Engineer: An isoleucine stands out on one helix of the target, a DnaD domain protein from Halalkalibacter, with aromatic and charged side chains around it. Our binder is a nanobody, numbered sequentially along its chain.

Target: MDLQQNQRKDSVTGLSEEEKVINYYETITLEKLLKERYEGSKLVKEDLEMIQELQSNFKLPDPVIKVLIDFVFITQDFQLPKFRIDQIASDWSRKKVSTVKQAMEFAKSELDYSRR

Starting binder: QVQLQESGGGLVQAGGSLRVSCAASGRTFGIISMAWFRQAPGKEREFLAAMKRDGDTDYGDSVRGRFTISRDYAKNSVDLQLDGLRPEDTAVYYCAARIFFGSIRSPEEADYWGQGTQVTVSS

Folding the sequences together gives this model.
Amino acid sequence: MDLQQNQRKDSVTGLSEEEKVINYYETITLEKLLKERYEGSKLVKEDLEMIQELQSNFKLPDPVIKVLIDFVFITQDFQLPKFRIDQIASDWSRKKVSTVKQAMEFAKSELDYSRR
Amino acid sequence: QVQLQESGGGLVQAGGSLRVSCAASGRTFGIISMAWFRQAPGKEREFLAAMKRDGDTDYGDSVRGRFTISRDYAKNSVDLQLDGLRPEDTAVYYCAARIFFGSIRSPEEADYWGQGTQVTVSS
């Protein structure tokens, strides 16, 4: 029942709610994503450097990197601690996470494991 | 971890109104969907309304035309205005949030829950 509702297309756009989220991450630029998350606050130089290291040190597609960043924002009180970024990026690289859907599924699995 | 805090519940006469609010920690409006559910004693949690990631709204049939979900940017909250309240609206009202996946219409879709706020409607 819930699967049918999650697959139902929006009559205006032709996309299900899941497809809308996937399309968002696939089309937004990293720069625009970060600007939206900081809501006019200035990006900290350390965060920019860490994100550049993430892009160059791990073989993850850009859309997957965007999901990873949002997951860390959500779980780390809107901070991007390097140890957490590196931990997740290493894990997802090893698991060959290559799509937004996979990234979201692995993020949800990690959230469930870490809940207390 | 996202923390959700409900407020605004209380006792109200039938026909009255209340506004319940759900504040989420951090700047979550662009990353998560938020929804309101309620649970009366001995019943399952019932979907009331959702504010999707993109700002669109969704409503349960039982509250059509009586409840309104909205964002309150000054309070960093998602609010539910409860109008035309009836004794059968008596329940604990819960805020829920979901990362990444759009709408929330069932309890299984929620990643985070608040503690709930009691709404009691007297005749």
């Amino acid at each position: 029942m819930d699967l049918q509702q999650n697959q139902r297309k929006d009559s205006v756009t032709g996309l299900s709610e899941e497809e809308k989220v996937i399309n968002y991450y696939e089309t937004i630029t990293l720069e625009k994503l970060l600007k939206e998350r900081y809501e006019g606050s200035k990006l900290v130089k350390e965060d920019l450097e860490m994100i550049q290291e993430l892009q160059s040190n791990f073989k993850l597609p850009d859309p997957v990197i965007k999901v990873l960043i949002d997951f860390v924002f959500i779980t780390q009180d809107f901070q991007l601690p390097k140890f957490r970024i590196d931990q997740i990026a290493s894990d997802w690289s090893r698991k060959k996470v290559s799509t937004v859907k996979q990234a979201m599924e692995f993020a949800k699995s990690e959230l469930d494991y870490s809940r207390r | 971890q996202v923390q959700l805090q409900e407020s605004g519940g209380g006792l109200v006469q039938a026909g009255g109104s209340l506004r319940v609010s759900c504040a989420a920690s951090g700047r979550t409006f662009g990353i998560i969907s938020m929804a309101w559910f309620r649970q009366a004693p001995g019943k399952e949690r019932e979907f009331l309304a959702a504010m999707k990631r993109d700002g669109d709204t969704d409503y349960g049939d039982s509250v059509r035309g009586r409840f309104t979900i909205s964002r309150d940017y000054a309070k960093n909250s998602v609010d539910l205005q409860l109008d035309g309240l009836r004794p059968e609206d008596t329940a604990v009202y819960y805020c829920a949030a979901r990362i990444f996946f759009g709408s929330i219409r069932s309890p299984e879709e929620a990643d985070y829950w608040g503690q709930g706020t009691q709404v009691t409607v007297s005749s």

How do they meet?

Analyst: That isoleucine, I74, lies against the binder's I31 in CDR1 and I99 and Y112 in CDR3. The site is mostly helical. All structures and effects here are computed predictions for the interface, not measurements. Each trial is compared with the parent sequence, the best design so far.

Engineer: Does D54Y/D111N improve or worsen binding?

Analyst: It is predicted to worsen it greatly. In CDR2, Y54 gains contact with the target's E17, K20 and V21, but the binder adopts a different pose. In CDR3, D111 has a salt bridge to target K108 and a backbone hydrogen bond to R115; neutral N111 keeps neither. The lost charge may matter, though either substitution could be responsible.

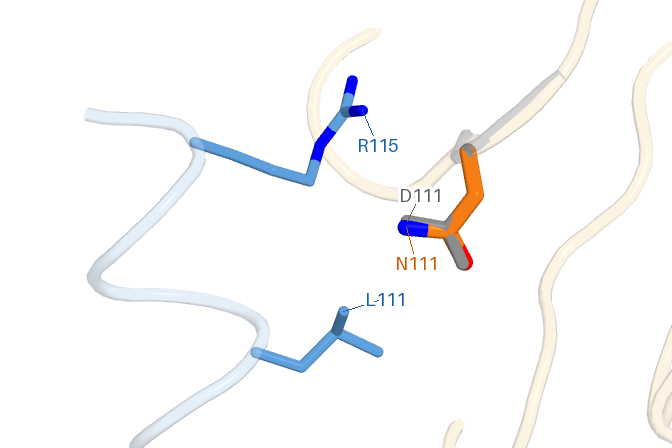
D111N near target L111 and R115, with the old binder laid onto the new pose, the old side chain gray, the new one orange and target residues blue. Each close-up shows one of several predicted models, with close polar atoms joined by dashes; the discussion ignores those that don't recur across predictions.

Engineer: Does I31R/D111G help, or is it a liability?

Analyst: It is a severe predicted liability. I31 normally rests on the target's R37, D70, I74 and F78. Arginine would bring positive charge near R37, while glycine removes the acid at 111. Those are only plausible causes, since the variant cannot be placed reliably.

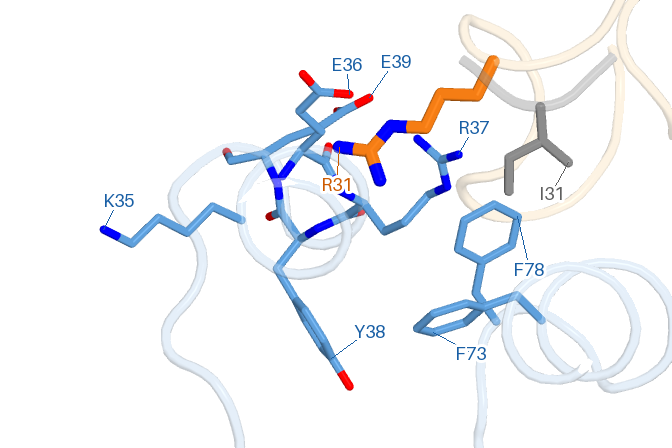
I31R laid onto the earlier pose, near target R37, F73 and F78.

Engineer: Is F101P/R105P predicted to be the better binder?

Analyst: No, predicted worse. Both sit in CDR3, where position 101 only grazes the target and 105 makes no lasting contact, before or after. Binder I99 loses its packing on target K108, so the prolines may constrain the loop unfavorably.

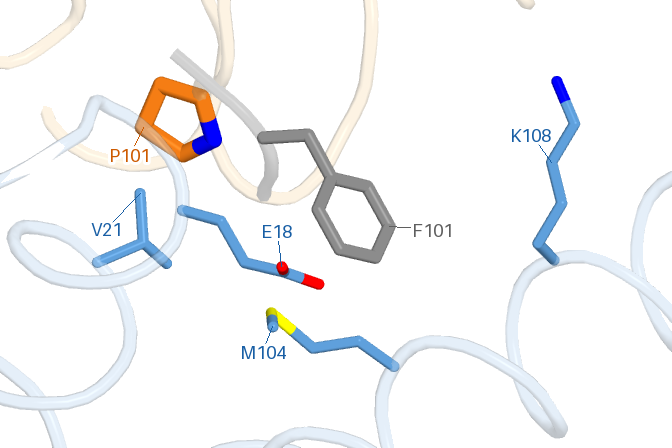
F101P near target E18, V21, M104 and K108.

Engineer: Will R27P/Y112W let the binder engage the target more strongly?

Analyst: Yes, more strongly in the model, and this becomes the parent sequence. In CDR1, R27 hydrogen-bonds to target S41 and the Y38 backbone. P27 gives those bonds up but packs against F73 as well as F78. W112 lies on the target's L111 and R115, where tyrosine lies on I74 and L111. Proline against aromatic rings and a broader indole are both plausible gains.

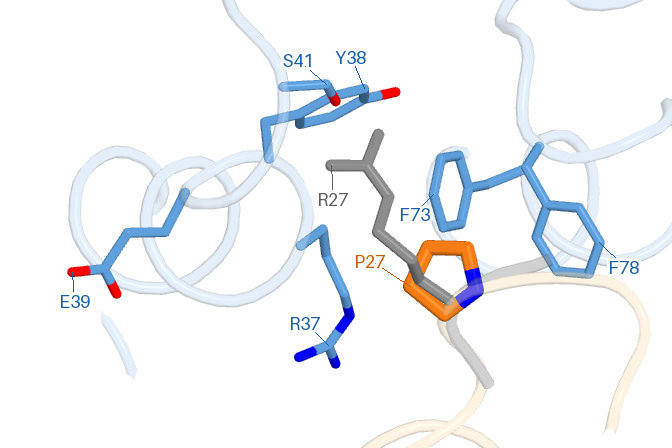
R27P near target Y38, S41, F73 and F78.

Engineer: Should P27R/R98H bind worse than the parent sequence?

Analyst: Yes, it is expected to. The returning arginine touches target F78 but not F73, and its earlier hydrogen bonds do not reappear. Position 98 in CDR3 is marginal with either side chain. This suggests proline suits the aromatic patch, though H98 could contribute.

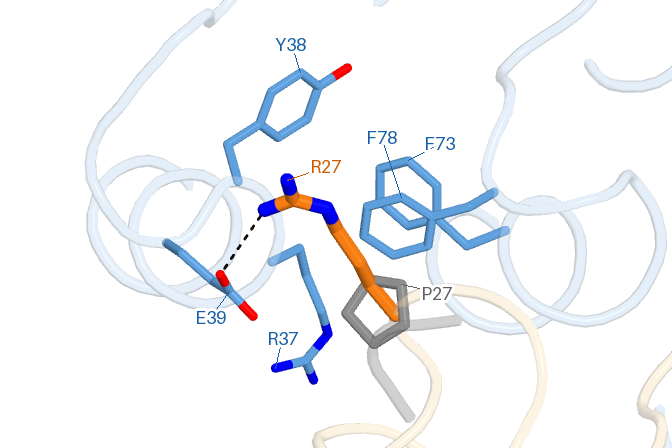
P27R near target R37, F73 and F78.

Engineer: After G102R/E109N/W112Y, how well does it bind?

Analyst: Probably far less well. All are in CDR3. Unlike glycine, R102 reaches the target's T13 backbone, G14 and E17, but the pose shifts. Y112 lacks tryptophan's packing on target L111, and position 109 stays peripheral. Added bulk at 102 may displace the loop.

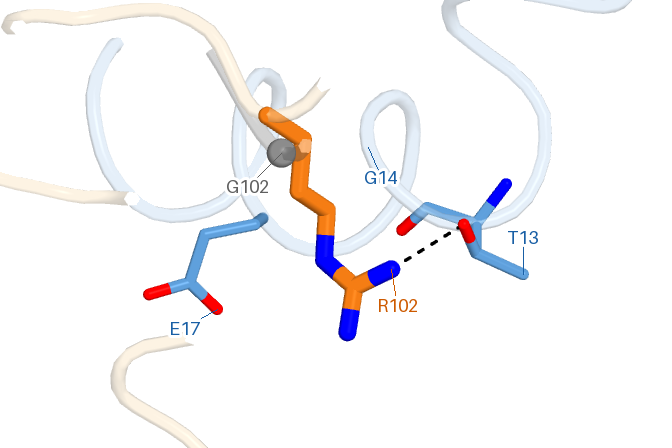
G102R near target T13, G14 and E17, with the old binder laid onto the new pose.

Engineer: Is I31L/D111Q an improvement or a setback for binding?

Analyst: A predicted setback. L31 keeps the target's R37, D70 and I74 but loses F73. Q111 still rests on target L111, without the K108 salt bridge or the backbone bond to R115. Both are modest chemical changes, so branching at 31, charge at 111, or both may matter.

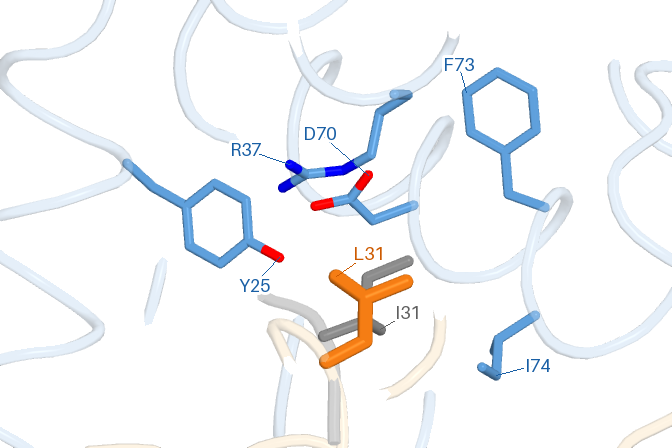
I31L near target R37, D70, F73 and I74.

Engineer: Does P27T/I31S aid binding or harm it?

Analyst: It is predicted to harm it badly. T27 merely brushes the target's I74 and F78. S31 hydrogen-bonds to R37 and keeps I74, but loses D70 and F73. Binder V2, T28 and I32 also leave target I74. Small polar side chains apparently cover this hydrophobic patch poorly.

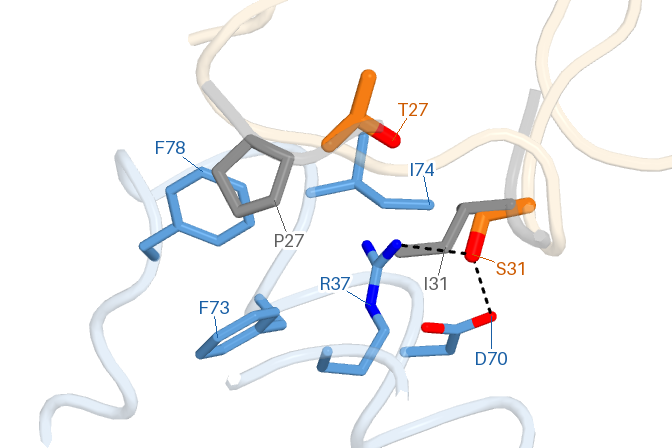
I31S and P27T near target R37, F73, I74 and F78.

Engineer: Is F100Y/S106G the better binder?

Analyst: No, predicted comparable, so the parent sequence stays. F100 in CDR3 nestles among the target's Y25, V67, F71, M104 and A107. Tyrosine keeps all but F71 and adds a hydrogen bond to the V67 backbone, seemingly an even trade. Position 106 has no stable contact either way.

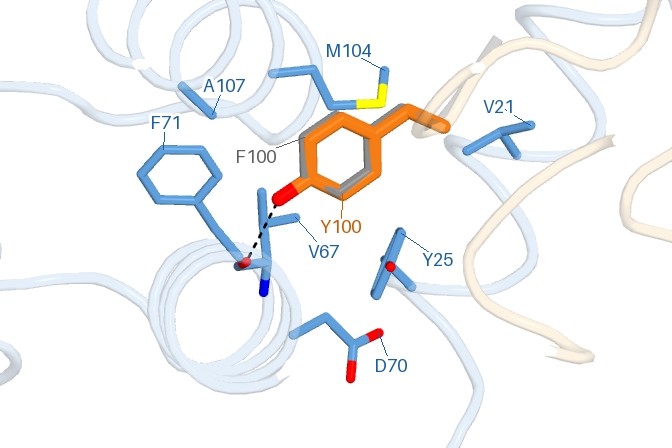
F100Y among target Y25, V67, F71, M104 and A107.

Engineer: Will I31L/I99F/G102N make it engage more strongly?

Analyst: No, less strongly, by prediction. L31 adds target F78 to its contacts, F99 spreads beyond F71 and I74 to D70 and L111, and N102 hydrogen-bonds to E17. However, binder T28 loses I74 and F78, and binder F100 loses F71. The new bulk may crowd existing packing, but the contacts don't settle it.

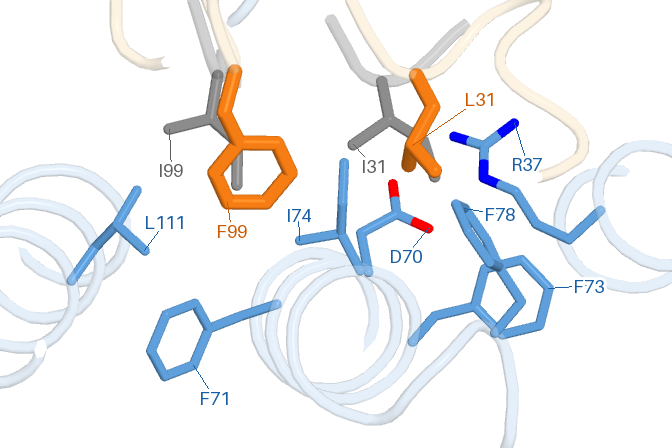
I31L and I99F near target D70, F71, I74 and L111.

Engineer: Should D56E/F101S bind worse than the parent sequence?

Analyst: No, it should bind better, and it is carried forward. In CDR2, D56 forms a salt bridge with target K20 but sits near the like-charged D10; E56 engages neither. S101 gives up phenylalanine's packing on target E18 and K108, while binder S103 settles against E17. Relieved repulsion might help, though the contacts offer no clear explanation.

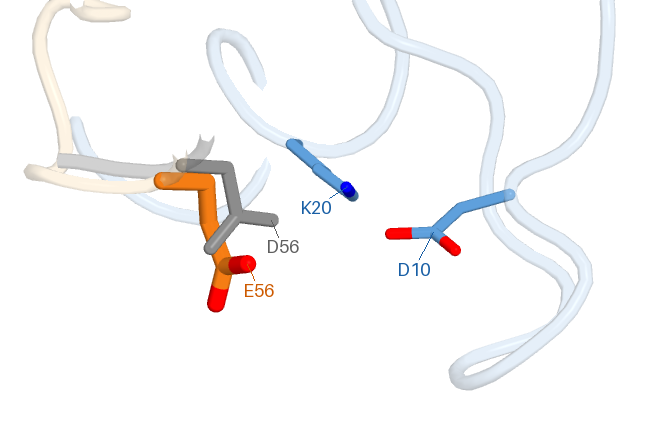
D56E near target D10 and K20.

Engineer: How well does it bind after I31N/D54T?

Analyst: Probably much less well. N31 only skims the target's Y25, R37 and D70, abandoning isoleucine's packing on F73 and I74. Position 54 goes from grazing target K20 to no persistent contact. A polar amide on the hydrophobic patch is the likelier cause.

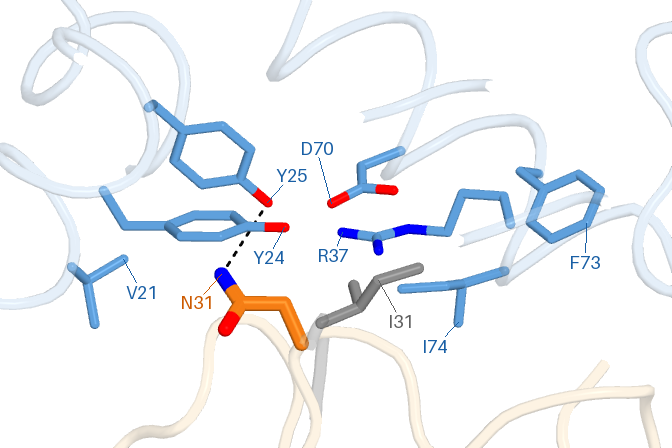
I31N near target R37, D70, F73 and I74.

Engineer: Does G30E/F100M strengthen or weaken binding?

Analyst: It weakens it sharply in the prediction. Position 30 in CDR1 stays at the margin, now carrying an acid near target E36. M100 touches the target's V67, D70 and F71 but loses Y25, M104 and A107. A flexible chain probably fills this pocket less well than a flat ring.

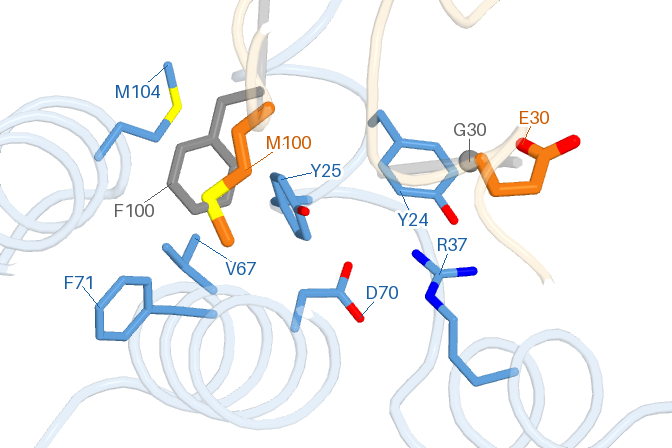
F100M and G30E near target Y25, R37, V67, F71 and M104.

Engineer: Is I32L/S33A/R98A an asset or a liability?

Analyst: A predicted asset, and it becomes the parent sequence. In CDR1, L32 keeps isoleucine's contact with target I74, and position 33 stays off the interface. A98 removes a positive charge near target K108, and the backbone of binder I99 now hydrogen-bonds to that lysine. Less repulsion is a reasonable inference, although R98A is not tested alone.

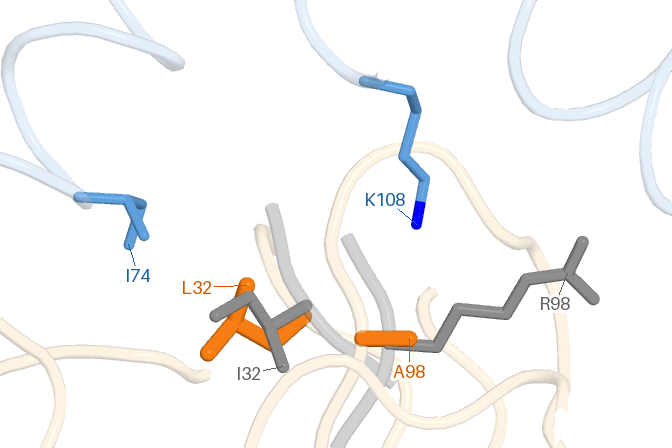
I32L and R98A near target I74 and K108.

Engineer: Does L32Y/G102S come out as the better binder?

Analyst: No, predicted worse. Y32 still rests on target I74, and S102 gains hydrogen bonds to E17. But binder I31 loses F73 and binder W112 loses I74. The larger ring may disturb packing there, or the loop may prefer glycine at 102.

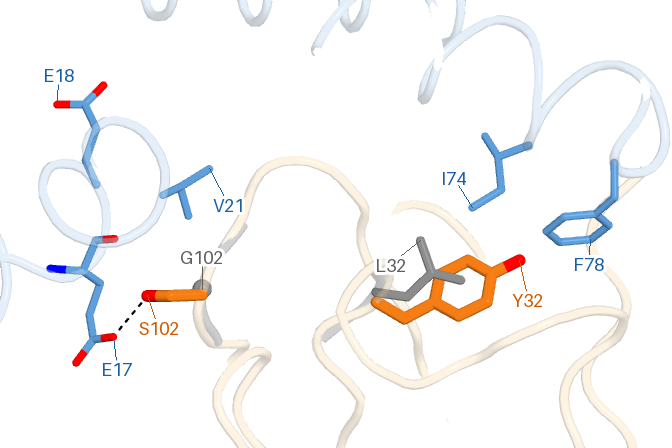
G102S and L32Y near target E17, V21, I74 and F78.

Engineer: Will F100L/D111E give stronger engagement?

Analyst: No, it is predicted to be far weaker. L100 only brushes the pocket that phenylalanine fills. E111 retains its charge and the backbone bond to target R115, yet loses the K108 salt bridge and L111 packing. The pose shifts, and binder I31 and L32 leave I74. Ring shape and acid length may both matter.

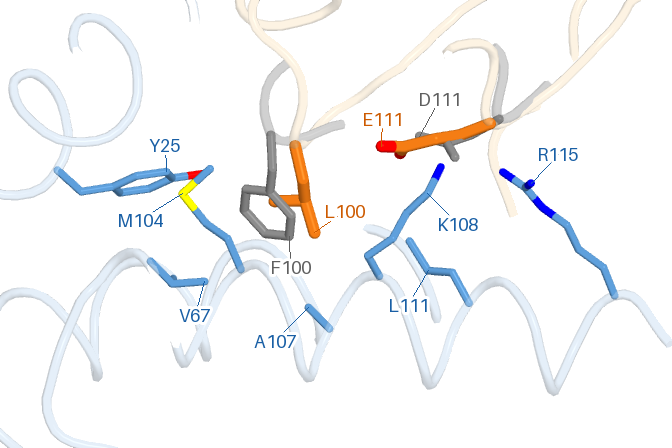
F100L and D111E near target Y25, M104, K108, L111 and R115.

Engineer: Which design is best overall?

Analyst: The one carrying R27P/I32L/S33A/D56E/R98A/F101S/Y112W. It is predicted to bind far better than the start, with a confidently modelled interface.

Final binder: QVQLQESGGGLVQAGGSLRVSCAASGPTFGILAMAWFRQAPGKEREFLAAMKRDGETDYGDSVRGRFTISRDYAKNSVDLQLDGLRPEDTAVYYCAAAIFSGSIRSPEEADWWGQGTQVTVSS

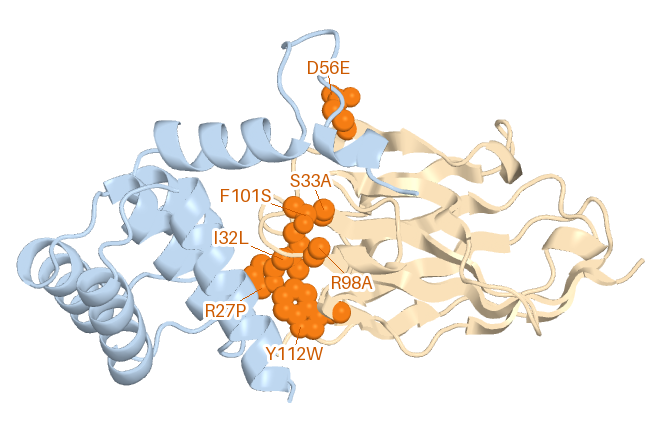
The whole final complex, target pale blue and binder pale orange, with side chains that differ from the start as orange spheres.

Engineer: What does this target want from a binder?

Analyst: The predictions favor nonpolar cover for the target's F73, I74 and F78, supplied by binder P27, I31, L32, I99 and W112. They favor an aromatic ring at binder position 100, phenylalanine or tyrosine, in the pocket between target Y25, V67 and M104. Near target K108, they favor aspartate at 111 and a small neutral residue at 98. Binder K52 pairs with target E17 at the edge, though no trial tests it.

They disfavor polar or charged residues at 31, aliphatic ones at 100, replacing D111 or G102, and adding prolines to CDR3. Substitutions always come in groups, so each preference is an inference, but extra polar contacts at the rim do not appear to repay lost packing at the center.